# Fitting an Antibody Fv to a Charged Surface on a Simkania Polyketide Cyclase

The target was a polyketide cyclase from Simkania, possibly a single domain of it. The binder was an antibody Fv, made of a heavy-chain domain (VH) and a light-chain domain (VL). Every structure and every binding effect described here was computed from modelled interfaces; none was measured.

Target sequence: MSIFKWNSEFVVEVEMPLQRVWEYCLDFNNWAKGDKRIEYFSCDTKLDLGAQVKGKIKGRPTFVTILVTNFREYERLDTLTKAPFFKQETTFIIEEMSSEKTKLKQKVHVSSPFTLFMKGFYEKHVTTHKDLFLKGLNS

Starting Fv: VH: EVKLVESGGGLVKPGGSLKLSCAASGFHIQYTEMSWVRQTADKRLEWVASITSRGTTYYSGSVKGRFTISRDIARNILYLQMSSLRSEDTAMYYCARFVEFRGGFTYWGQGTLVTVSA VL: DVVVTQTPLSLPVSLGDQASISCRSSQSLLDSYGENLLEWYLQKPGQSPKLLIYKATNRFSGVPDRFSGSGSGTDFTLKISRVEAEDLGVYYCFQSLHYPYTFGGGTKLEIK

Co-folded model of the target and the binder:
């Protein structure tokens, strides 16, 4: 049995104040734009270290849970998602470059016990979410 | 452009007090970790104190209980209130911005000299 | 507290030589995401310290590629492949994983 590990990263600069970029990153519905499997995300608590964000899976009575594993307000958000047959870790890091310009980095790490045959699926999934996330940020 | 300017250094007697200021421009100190780092005459560097974007404060053991880091977000000024000063507090005091994105102190001021002498 | 030990304390070189500076930490500097929170700074005479290397191996913007950082966990190295006059000064390693943050004792790079 082998475990597949996959990583991706992007860095962008946006012509937007830091607080607006930060608020965009904290809204998990922006993460899943175009994901046909997720109906919505909700969180019953203030978003902070240890918060649990629930994603309703379409057509099933189940939720995916995203755990906030690191939280540095205005600077960094780390999360862990566990689902059957995969684990995903996501990091957002931002930096104010000027009053109207913010630098944003996203890192994604995926692991799965069956990842060799599913690499193309995970790459497409993450790329699609990245593209839609960035499109929404720039609108 | 990012700029940090320290002021308020000077000569003070042991046991005295002094308040340092760091005027920041080109960014908002509210959105980042800000720190004081000092350098003694032997060129050793010592991290002194930090304040996070949320306002949580941390101190080195050598200054805890005697120094207070604070900030005025509206004026974009970082402070270091120093009390019960000792001769070993004599140093050049730097204001520095710790940028999580870069993983380090990417911006430093020019420093302000504090001399504690009888 | 994490103790960071830097060697050598003085490093005389001829221009064009390779230089190597060691930094050893009393605790691992590897965070839960596999990043080593170890930095290298250079302070030239009359200037404030400047960031050279962050997260053990990453050159900061504008830093020449003759500078390289390596190592993981507790043992770290800064190398300069061909020393130039502008590289002279005092080098510091710094750990930013654990409060209180701590600097190494410094290494003076100077012409012999």
């Amino acid at each position: 049995m082998s475990i597949f590990k996959w990583n991706s990263e992007f860095v962008v600069e946006v012509e937007m104040p830091l607080q607006r970029v930060w608020e965009y990153c904290l809204d998990f519905n922006n993460w899943a734009k175009g994901d046909k499997r997720i109906e919505y995300f909700s969180c019953d608590t203030k978003l902070d270290l240890g918060a649990q964000v629930k994603g309703k899976i379409k057509g099933r009575p189940t939720f995916v849970t995203i755990l906030v594993t690191n939280f540095r307000e205005y600077e960094r958000l780390d999360t862990l998602t566990k689902a059957p047959f995969f684990k995903q870790e996501t990091t957002f890091i931002i930096e104010e470059m000027s009053s109207e310009k913010t630098k944003l980095k996203q890192k994604v790490h995926v692991s799965s016990p069956f990842t060799l045959f599913m690499k193309g699926f995970y790459e497409k999934h993450v790329t699609t979410h990245k593209d839609l996330f960035l499109k929404g940020l720039n609108s | 452009e990012v700029k940090l300017v320290e002021s308020g250094g000077g000569l003070v007697k042991p046991g005295g007090s002094l308040k340092l200021s760091c005027a920041a421009s080109g960014f908002h100190i509210q959105y980042t970790e800000m720190s004081w780092v000092r350098q003694t005459a032997d060129k050793r560097l010592e991290w002194v104190a930090s304040i996070t974007s949320r306002g949580t404060t941390y101190y080195s053991g050598s200054v805890k209980g005697r120094f207070t880091i604070s900030r005025d977000i509206a004026r974009n000024i970082l402070y270091l209130q120093m009390s019960s000063l000792r001769s070993e507090d004599t140093a050049m005091y730097y204001c520095a911005r710790f940028v999580e994105f870069r993983g380090g102190f990417t911006y430093w001021g020019q420093g302000t000299l504090v001399t504690v002498s009888a | 507290d994490v103790v960071v030990t830097q060697t050598p304390l003085s490093l005389p070189v001829s221009l064009g030589d390779q230089a190597s500076i060691s930094c050893r930490s009393s605790q691992s500097l590897l965070d839960s995401y596999g990043e080593n929170l170890l930095e290298w700074y250079l302070q030239k005479p009359g200037q404030s310290p400047k960031l050279l290397i962050y997260k053990a191996t990453n050159r900061f913007s504008g830093v020449p590629d003759r500078f390289s950082g390596s190592g993981s966990g507790t043992d770290f190295t800064l190398k300069i492949s061909r020393v130039e006059a502008e590289d002279l000064g005092v080098y510091y390693c710094f750990q930013s994983l654990h409060y209180p943050y701590t600097f190494g004792g410094g290494t003076k790079l100077e012409i012999k």

Numbering ran sequentially along each chain. The site was difficult because opposite charges sat side by side. On the target, acidic Asp48, Glu73, Glu75, Glu95 and Glu96 were interleaved with basic Arg72, Arg76, Lys103, Lys105 and Lys107. Small nonpolar or aromatic patches lay between them, at Leu18, Phe71, Tyr74 and Ile93. A binder had to pair charges correctly while also filling those patches.

The starting Fv did much of this through VH. Glu33 and Glu100 formed modelled salt bridges with target arginines, Arg54 paired with Asp48 and Glu73, and Arg102 paired with Glu95. Each step below tried one substitution on the template, meaning the best design so far, which at first was the starting Fv.

## Step 1: VH p.Ser53Thr

VH p.Ser53Thr, placed in the template, was predicted to shift binding plainly in its favor, and it was carried forward. Residue 53 sat in CDR-H2, where the serine side chain hydrogen-bonded to the backbone of target Glu73. Threonine kept that bond and also packed against target Glu75. The extra methyl group probably added contact without costing the hydroxyl.

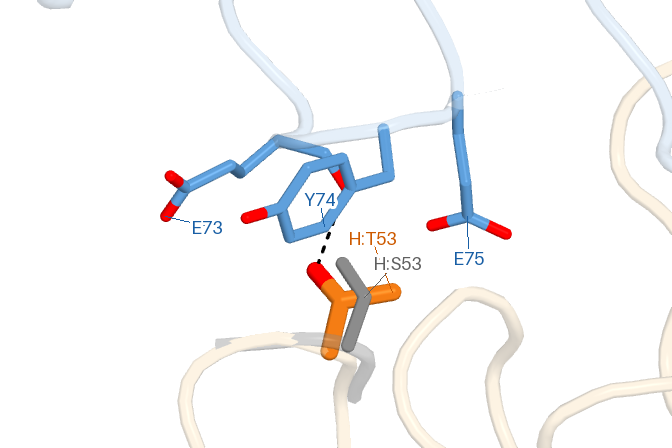
VH p.Ser53Thr in close-up, with the old side chain in gray, the new one in orange, and target Glu73, Tyr74 and Glu75 in blue. In every panel, a dashed line is a polar contact in that particular model; the text follows the consensus of the predictions, so the two can differ.

## Step 2: VH p.Thr53Ile

The binder with VH p.Thr53Ile was predicted to bind the target far less avidly than the template, so Thr53 stayed. Threonine had bonded to the backbone of target Glu73 and packed on Glu75. With isoleucine, the model found no reliable placement for the binder, so no new contacts could be read. Isoleucine is also beta-branched but has no hydroxyl, and the loss of that polar group may have been the cost.

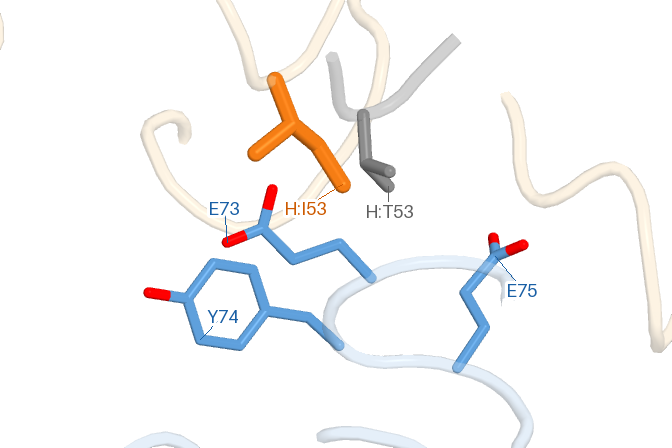
VH p.Thr53Ile in close-up, with target Glu73, Tyr74 and Glu75.

## Step 3: VH p.Tyr31Lys

Under the VH p.Tyr31Lys variant, interaction with the target was predicted to be strongly disfavoured, and the template was kept. Tyr31, in CDR-H1, packed on target Leu18 and Tyr74 and hydrogen-bonded to Gln19. The lysine version gave no dependable pose. A likely reason is that lysine replaced an aromatic ring with a charged, flexible chain beside a partly nonpolar patch.

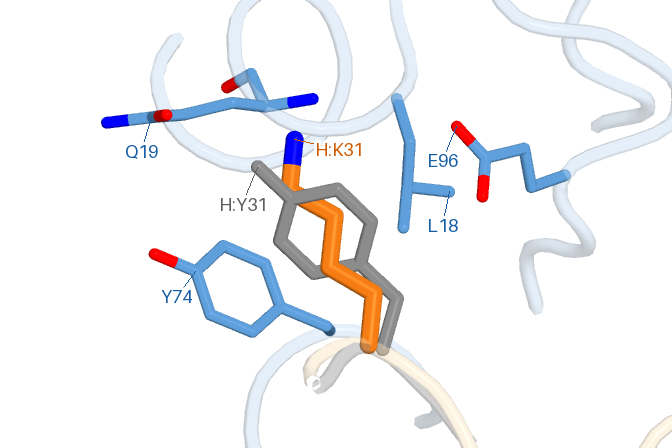
VH p.Tyr31Lys in close-up, with target Leu18, Gln19, Tyr74 and Glu96.

## Step 4: VH p.Tyr31Ile

The predicted outcome of VH p.Tyr31Ile was a large loss of binding to the target, and Tyr31 remained. Isoleucine is nonpolar, which might seem to suit target Leu18 and Tyr74, but it could not make tyrosine's hydrogen bond to Gln19. Again the model reached no trustworthy pose, so the contacts could not show what failed. Its smaller, branched shape may have filled the space poorly.

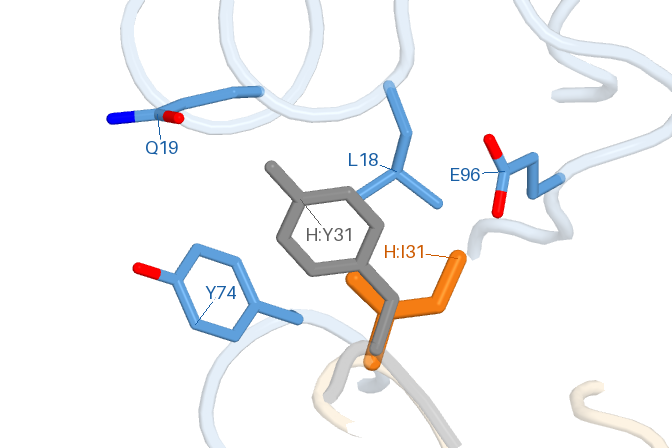
VH p.Tyr31Ile laid onto the earlier design's pose, with target Leu18, Gln19, Tyr74 and Glu96.

## Step 5: VH p.Phe101Met

With VH p.Phe101Met in place, the binder was predicted to outperform the template plainly, and it became the new template alongside Thr53. Residue 101 sat in CDR-H3, where phenylalanine packed on target Ile93, Ile94, Glu95, Lys103, Leu104 and Lys105. Methionine kept all of these contacts except Leu104. The contact list therefore did not explain the gain, though methionine's flexible nonpolar chain may have settled more easily among the strand side chains.

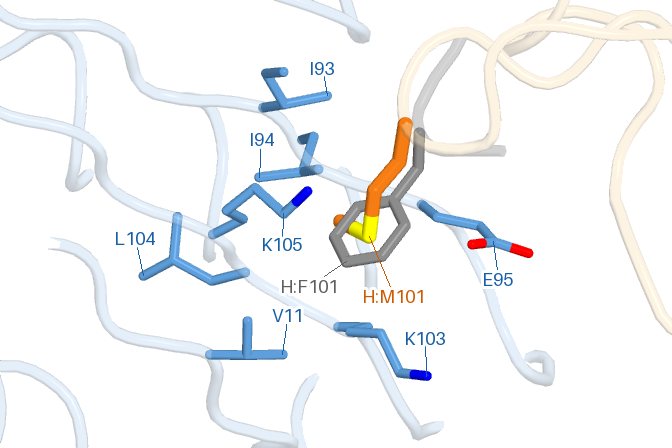
VH p.Phe101Met in close-up, with target Val11, Ile93, Ile94, Glu95, Lys103, Leu104 and Lys105.

## Step 6: VH p.Thr56Ile

VH p.Thr56Ile, placed in the template, was predicted to leave binding about where it was, and it was not adopted. Residue 56 lay in CDR-H2, but neither threonine nor isoleucine held a lasting contact with the target. Exchanging a polar side chain for a nonpolar one there probably mattered little because the target was out of reach.

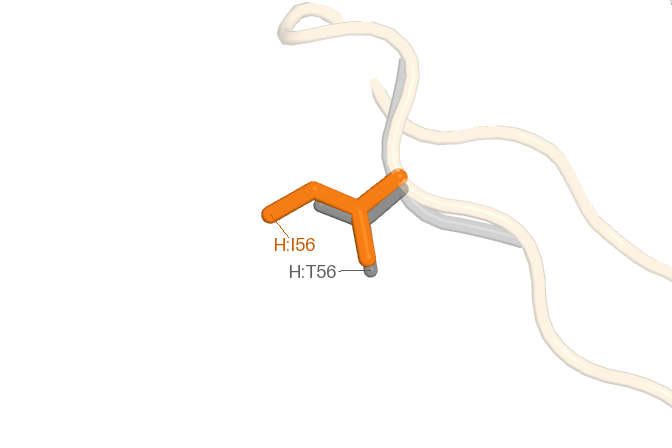
VH p.Thr56Ile in close-up, with no target residue near enough to be drawn.

## Step 7: VL p.Thr57Ser

The binder with VL p.Thr57Ser was predicted to bind the target about as avidly as the template, which stayed unchanged. This CDR-L2 residue made no stable target contact as threonine, and none as serine. Removing one methyl group away from the interface would be expected to have little effect.

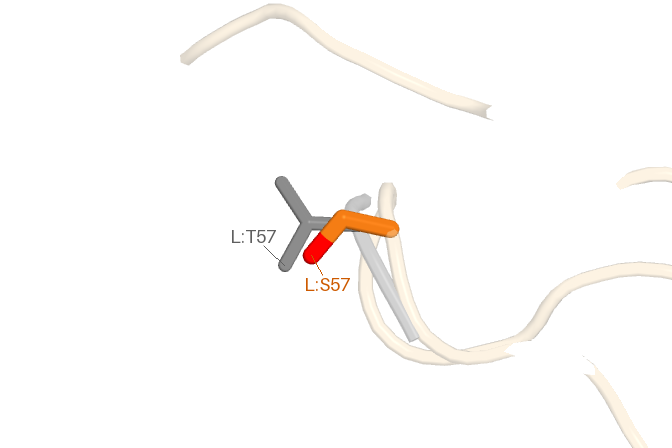
VL p.Thr57Ser in close-up, with no target residue near enough to be drawn.

## Step 8: VH p.Tyr31Leu

Under the VH p.Tyr31Leu variant, interaction with the target was predicted to be essentially unaffected, and Tyr31 was retained. Leucine gave up the hydrogen bond to target Gln19 but packed on Leu18, Gln19 and Tyr74. Elsewhere, VH Arg54 no longer sat close to the like-charged Lys46. Leucine's nonpolar packing may have made up for the missing hydrogen bond.

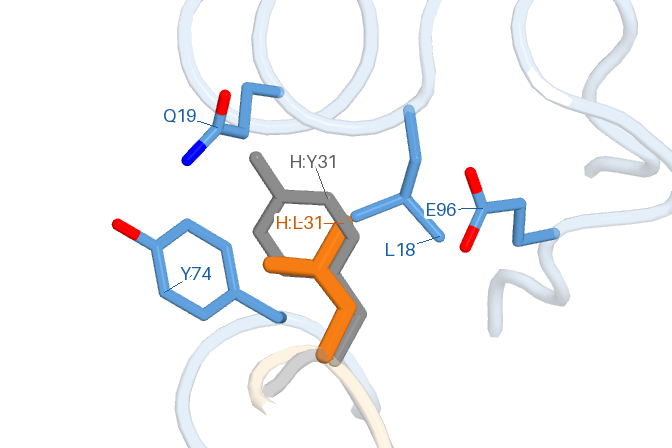
VH p.Tyr31Leu in close-up, with target Leu18, Gln19, Tyr74 and Glu96.

## Step 9: VH p.Val99Asn

The predicted outcome of VH p.Val99Asn was a plain loss of binding to the target, so Val99 stayed. In CDR-H3, valine packed on target Glu95. Asparagine hydrogen-bonded to Glu95 instead, while neighboring VH Met101 lost its own packing on that residue. VL Tyr33 gained packing on target Asp78, and VL Lys55 moved away from like-charged Arg76. The new polar contact apparently did not repay the lost packing.

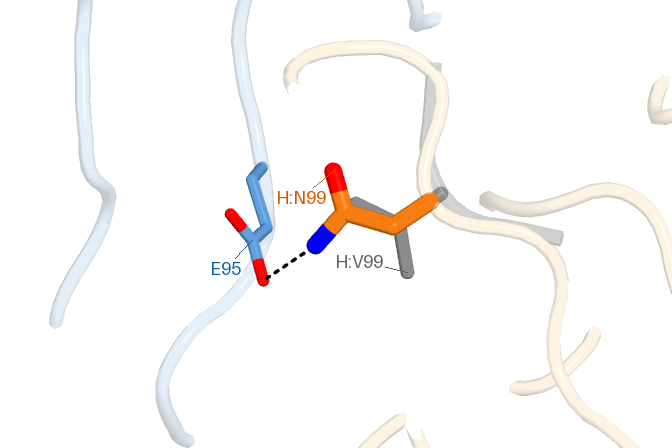
VH p.Val99Asn in close-up, with target Glu95.

## Step 10: VH p.Val99Tyr

With VH p.Val99Tyr in place, the binder was predicted to underperform the template by a wide margin, and the change was dropped. Tyrosine still packed on target Glu95. Other contacts even appeared: the VH Glu33 backbone bonded to Glu75, VH Thr53 packed on Tyr74, and VL Tyr33 packed on Asp78. Since contacts were gained and none were lost, the list did not explain the result; the bulk of the ring may have strained the fit.

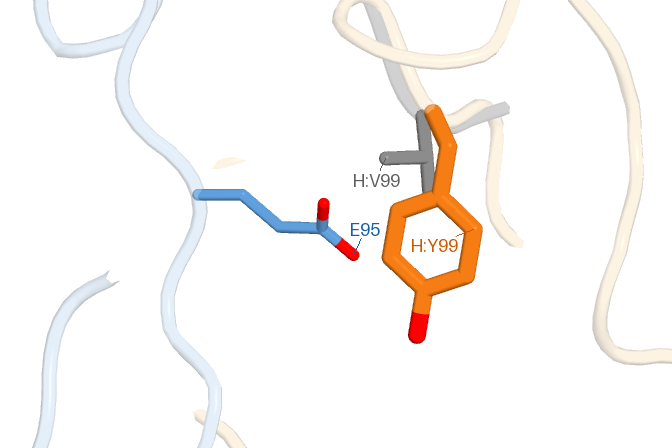
VH p.Val99Tyr in close-up, with target Glu95.

## Step 11: VH p.Thr53Lys

VH p.Thr53Lys, placed in the template, was predicted to shift binding strongly against the binder, and Thr53 was kept. Target Glu73 and Glu75 might seem to invite a positive charge. Yet the model gave no confident placement, leaving no contacts to compare with threonine's bond to the Glu73 backbone and its packing on Glu75. A long, charged chain may simply not have fitted where a small hydroxyl side chain did.

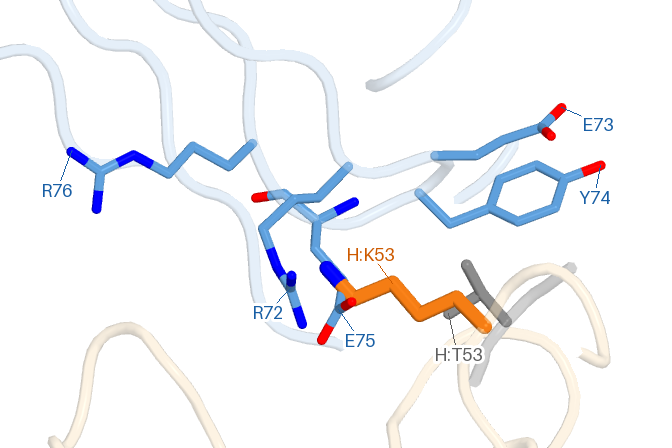
VH p.Thr53Lys laid onto the earlier design's pose, with target Arg72, Glu73, Tyr74, Glu75 and Arg76.

## Step 12: VH p.Val99Leu

The binder with VH p.Val99Leu was predicted to bind the target far less avidly than the template, which again stood. Leucine packed on target Glu95 and reached Met97, but the whole pose shifted. VH Thr53 exchanged its bond to the Glu73 backbone for one to Glu75. VH Arg54 lost its salt bridge with Asp48 and moved from like-charged Lys46 to like-charged Arg72, while the VH Gly26 backbone bonded to that of Ser99. Leucine's slightly larger size may have pushed the loop out of register.

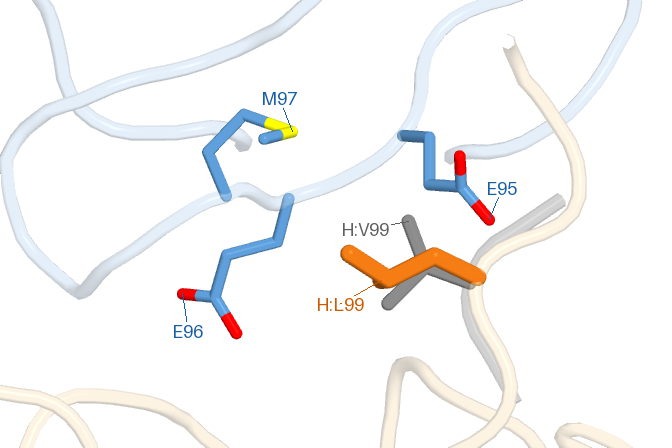
VH p.Val99Leu, with the old binder laid onto the new pose and target Glu95, Glu96 and Met97 drawn.

## Step 13: VH p.Tyr31Gln

Under the VH p.Tyr31Gln variant, interaction with the target was predicted to be strongly disfavoured, and Tyr31 remained. Glutamine could in principle hydrogen-bond to target Gln19, but no well-defined pose emerged to show whether it did. Its polar side chain was probably a poor substitute for the ring that packed on Leu18 and Tyr74.

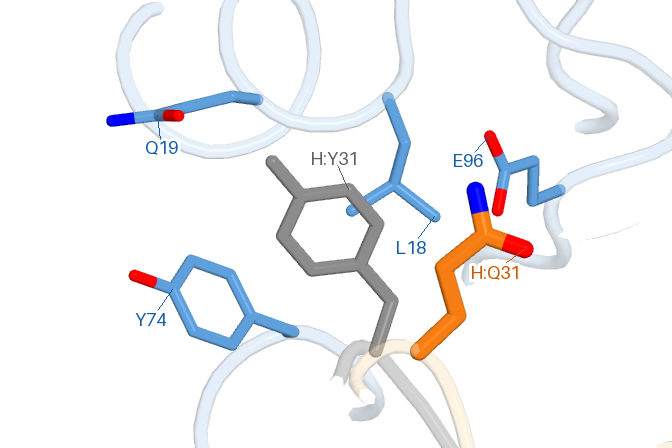
VH p.Tyr31Gln laid onto the earlier design's pose, with target Leu18, Gln19, Tyr74 and Glu96.

## Step 14: VH p.Tyr31Lys

The predicted outcome of VH p.Tyr31Lys, the substitution from step 3 now made beside Met101, was a large loss of binding to the target. The template was unchanged. This time the pose could be read: lysine still packed on target Leu18 and Tyr74 but lost the hydrogen bond to Gln19, and VH Thr53 packed on Glu73. Leucine had lost the same bond at no predicted cost, so the bond alone was not the answer. Placing a charge against nonpolar groups may have been.

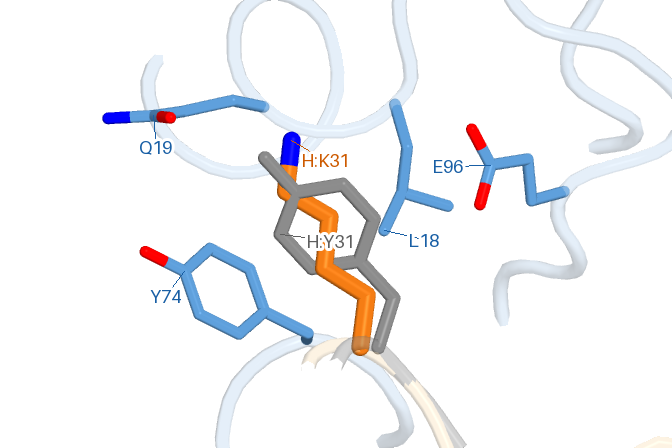
VH p.Tyr31Lys in close-up on the Met101 template, with target Leu18, Gln19, Tyr74 and Glu96.

## Step 15: VH p.Tyr31Asn

With VH p.Tyr31Asn in place, the binder was predicted to underperform the template plainly, and Tyr31 was kept. Asparagine held the hydrogen bond to target Gln19, added one to Glu96 and packed on Leu18, but it lost Tyr74. VH Thr53 gained packing on Tyr74, and VL Tyr33 on Asp78. The short polar side chain probably could not replace the nonpolar contact of the ring.

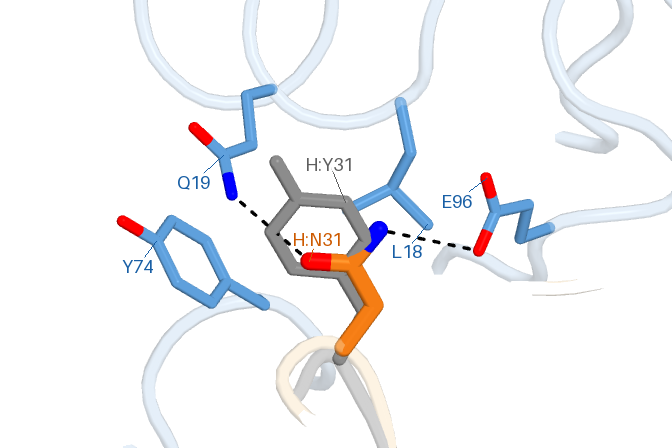
VH p.Tyr31Asn in close-up, with target Leu18, Gln19, Tyr74 and Glu96.

## The Best Design

The best design carried two substitutions, VH p.Ser53Thr + p.Phe101Met. It was predicted to bind far better than the starting Fv, through an interface modelled with moderate confidence.

Final Fv: VH: EVKLVESGGGLVKPGGSLKLSCAASGFHIQYTEMSWVRQTADKRLEWVASITTRGTTYYSGSVKGRFTISRDIARNILYLQMSSLRSEDTAMYYCARFVEMRGGFTYWGQGTLVTVSA VL: DVVVTQTPLSLPVSLGDQASISCRSSQSLLDSYGENLLEWYLQKPGQSPKLLIYKATNRFSGVPDRFSGSGSGTDFTLKISRVEAEDLGVYYCFQSLHYPYTFGGGTKLEIK

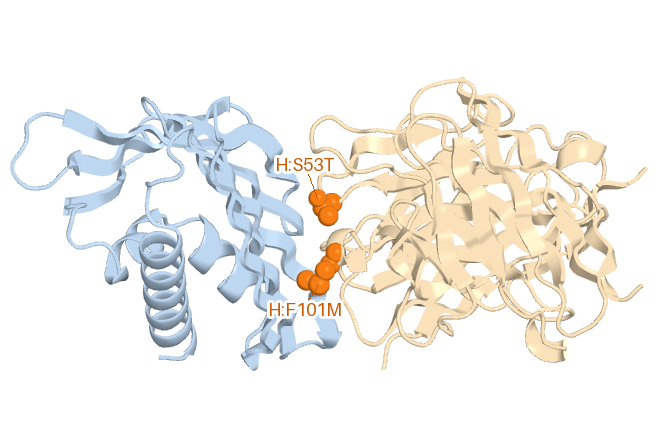
The whole final complex, with the target in pale blue, the binder in pale orange, and the side chains that differ from the start as orange spheres.

## What This Target Wanted from a Binder

The predictions favored a small side chain with a hydroxyl at VH 53, beside target Glu73 and Glu75. Threonine did better than serine, while isoleucine and lysine did far worse.

At VH 31, facing target Leu18, Gln19 and Tyr74, they favored tyrosine, with leucine about equal. Lysine, glutamine, asparagine and isoleucine all lost, so neither a nonpolar character nor a hydrogen bond was enough by itself.

VH 99, against target Glu95, favored compact, nonpolar valine; polar asparagine and the larger leucine and tyrosine were best avoided. VH 101 favored methionine over phenylalanine among target Ile93, Ile94 and the nearby lysines, though the reason remained unclear. VH 56 and VL 57 offered little to gain in the single change tried at each.

The charged framework also looked worth preserving: VH Glu33 and Glu100 toward target Arg72, with Glu100 also meeting Arg76; VH Arg54 toward Asp48 and Glu73; VH Arg102 toward Glu95; and VL Glu35 toward Lys107. None of these residues was substituted, so their importance was inferred from the modelled contacts alone.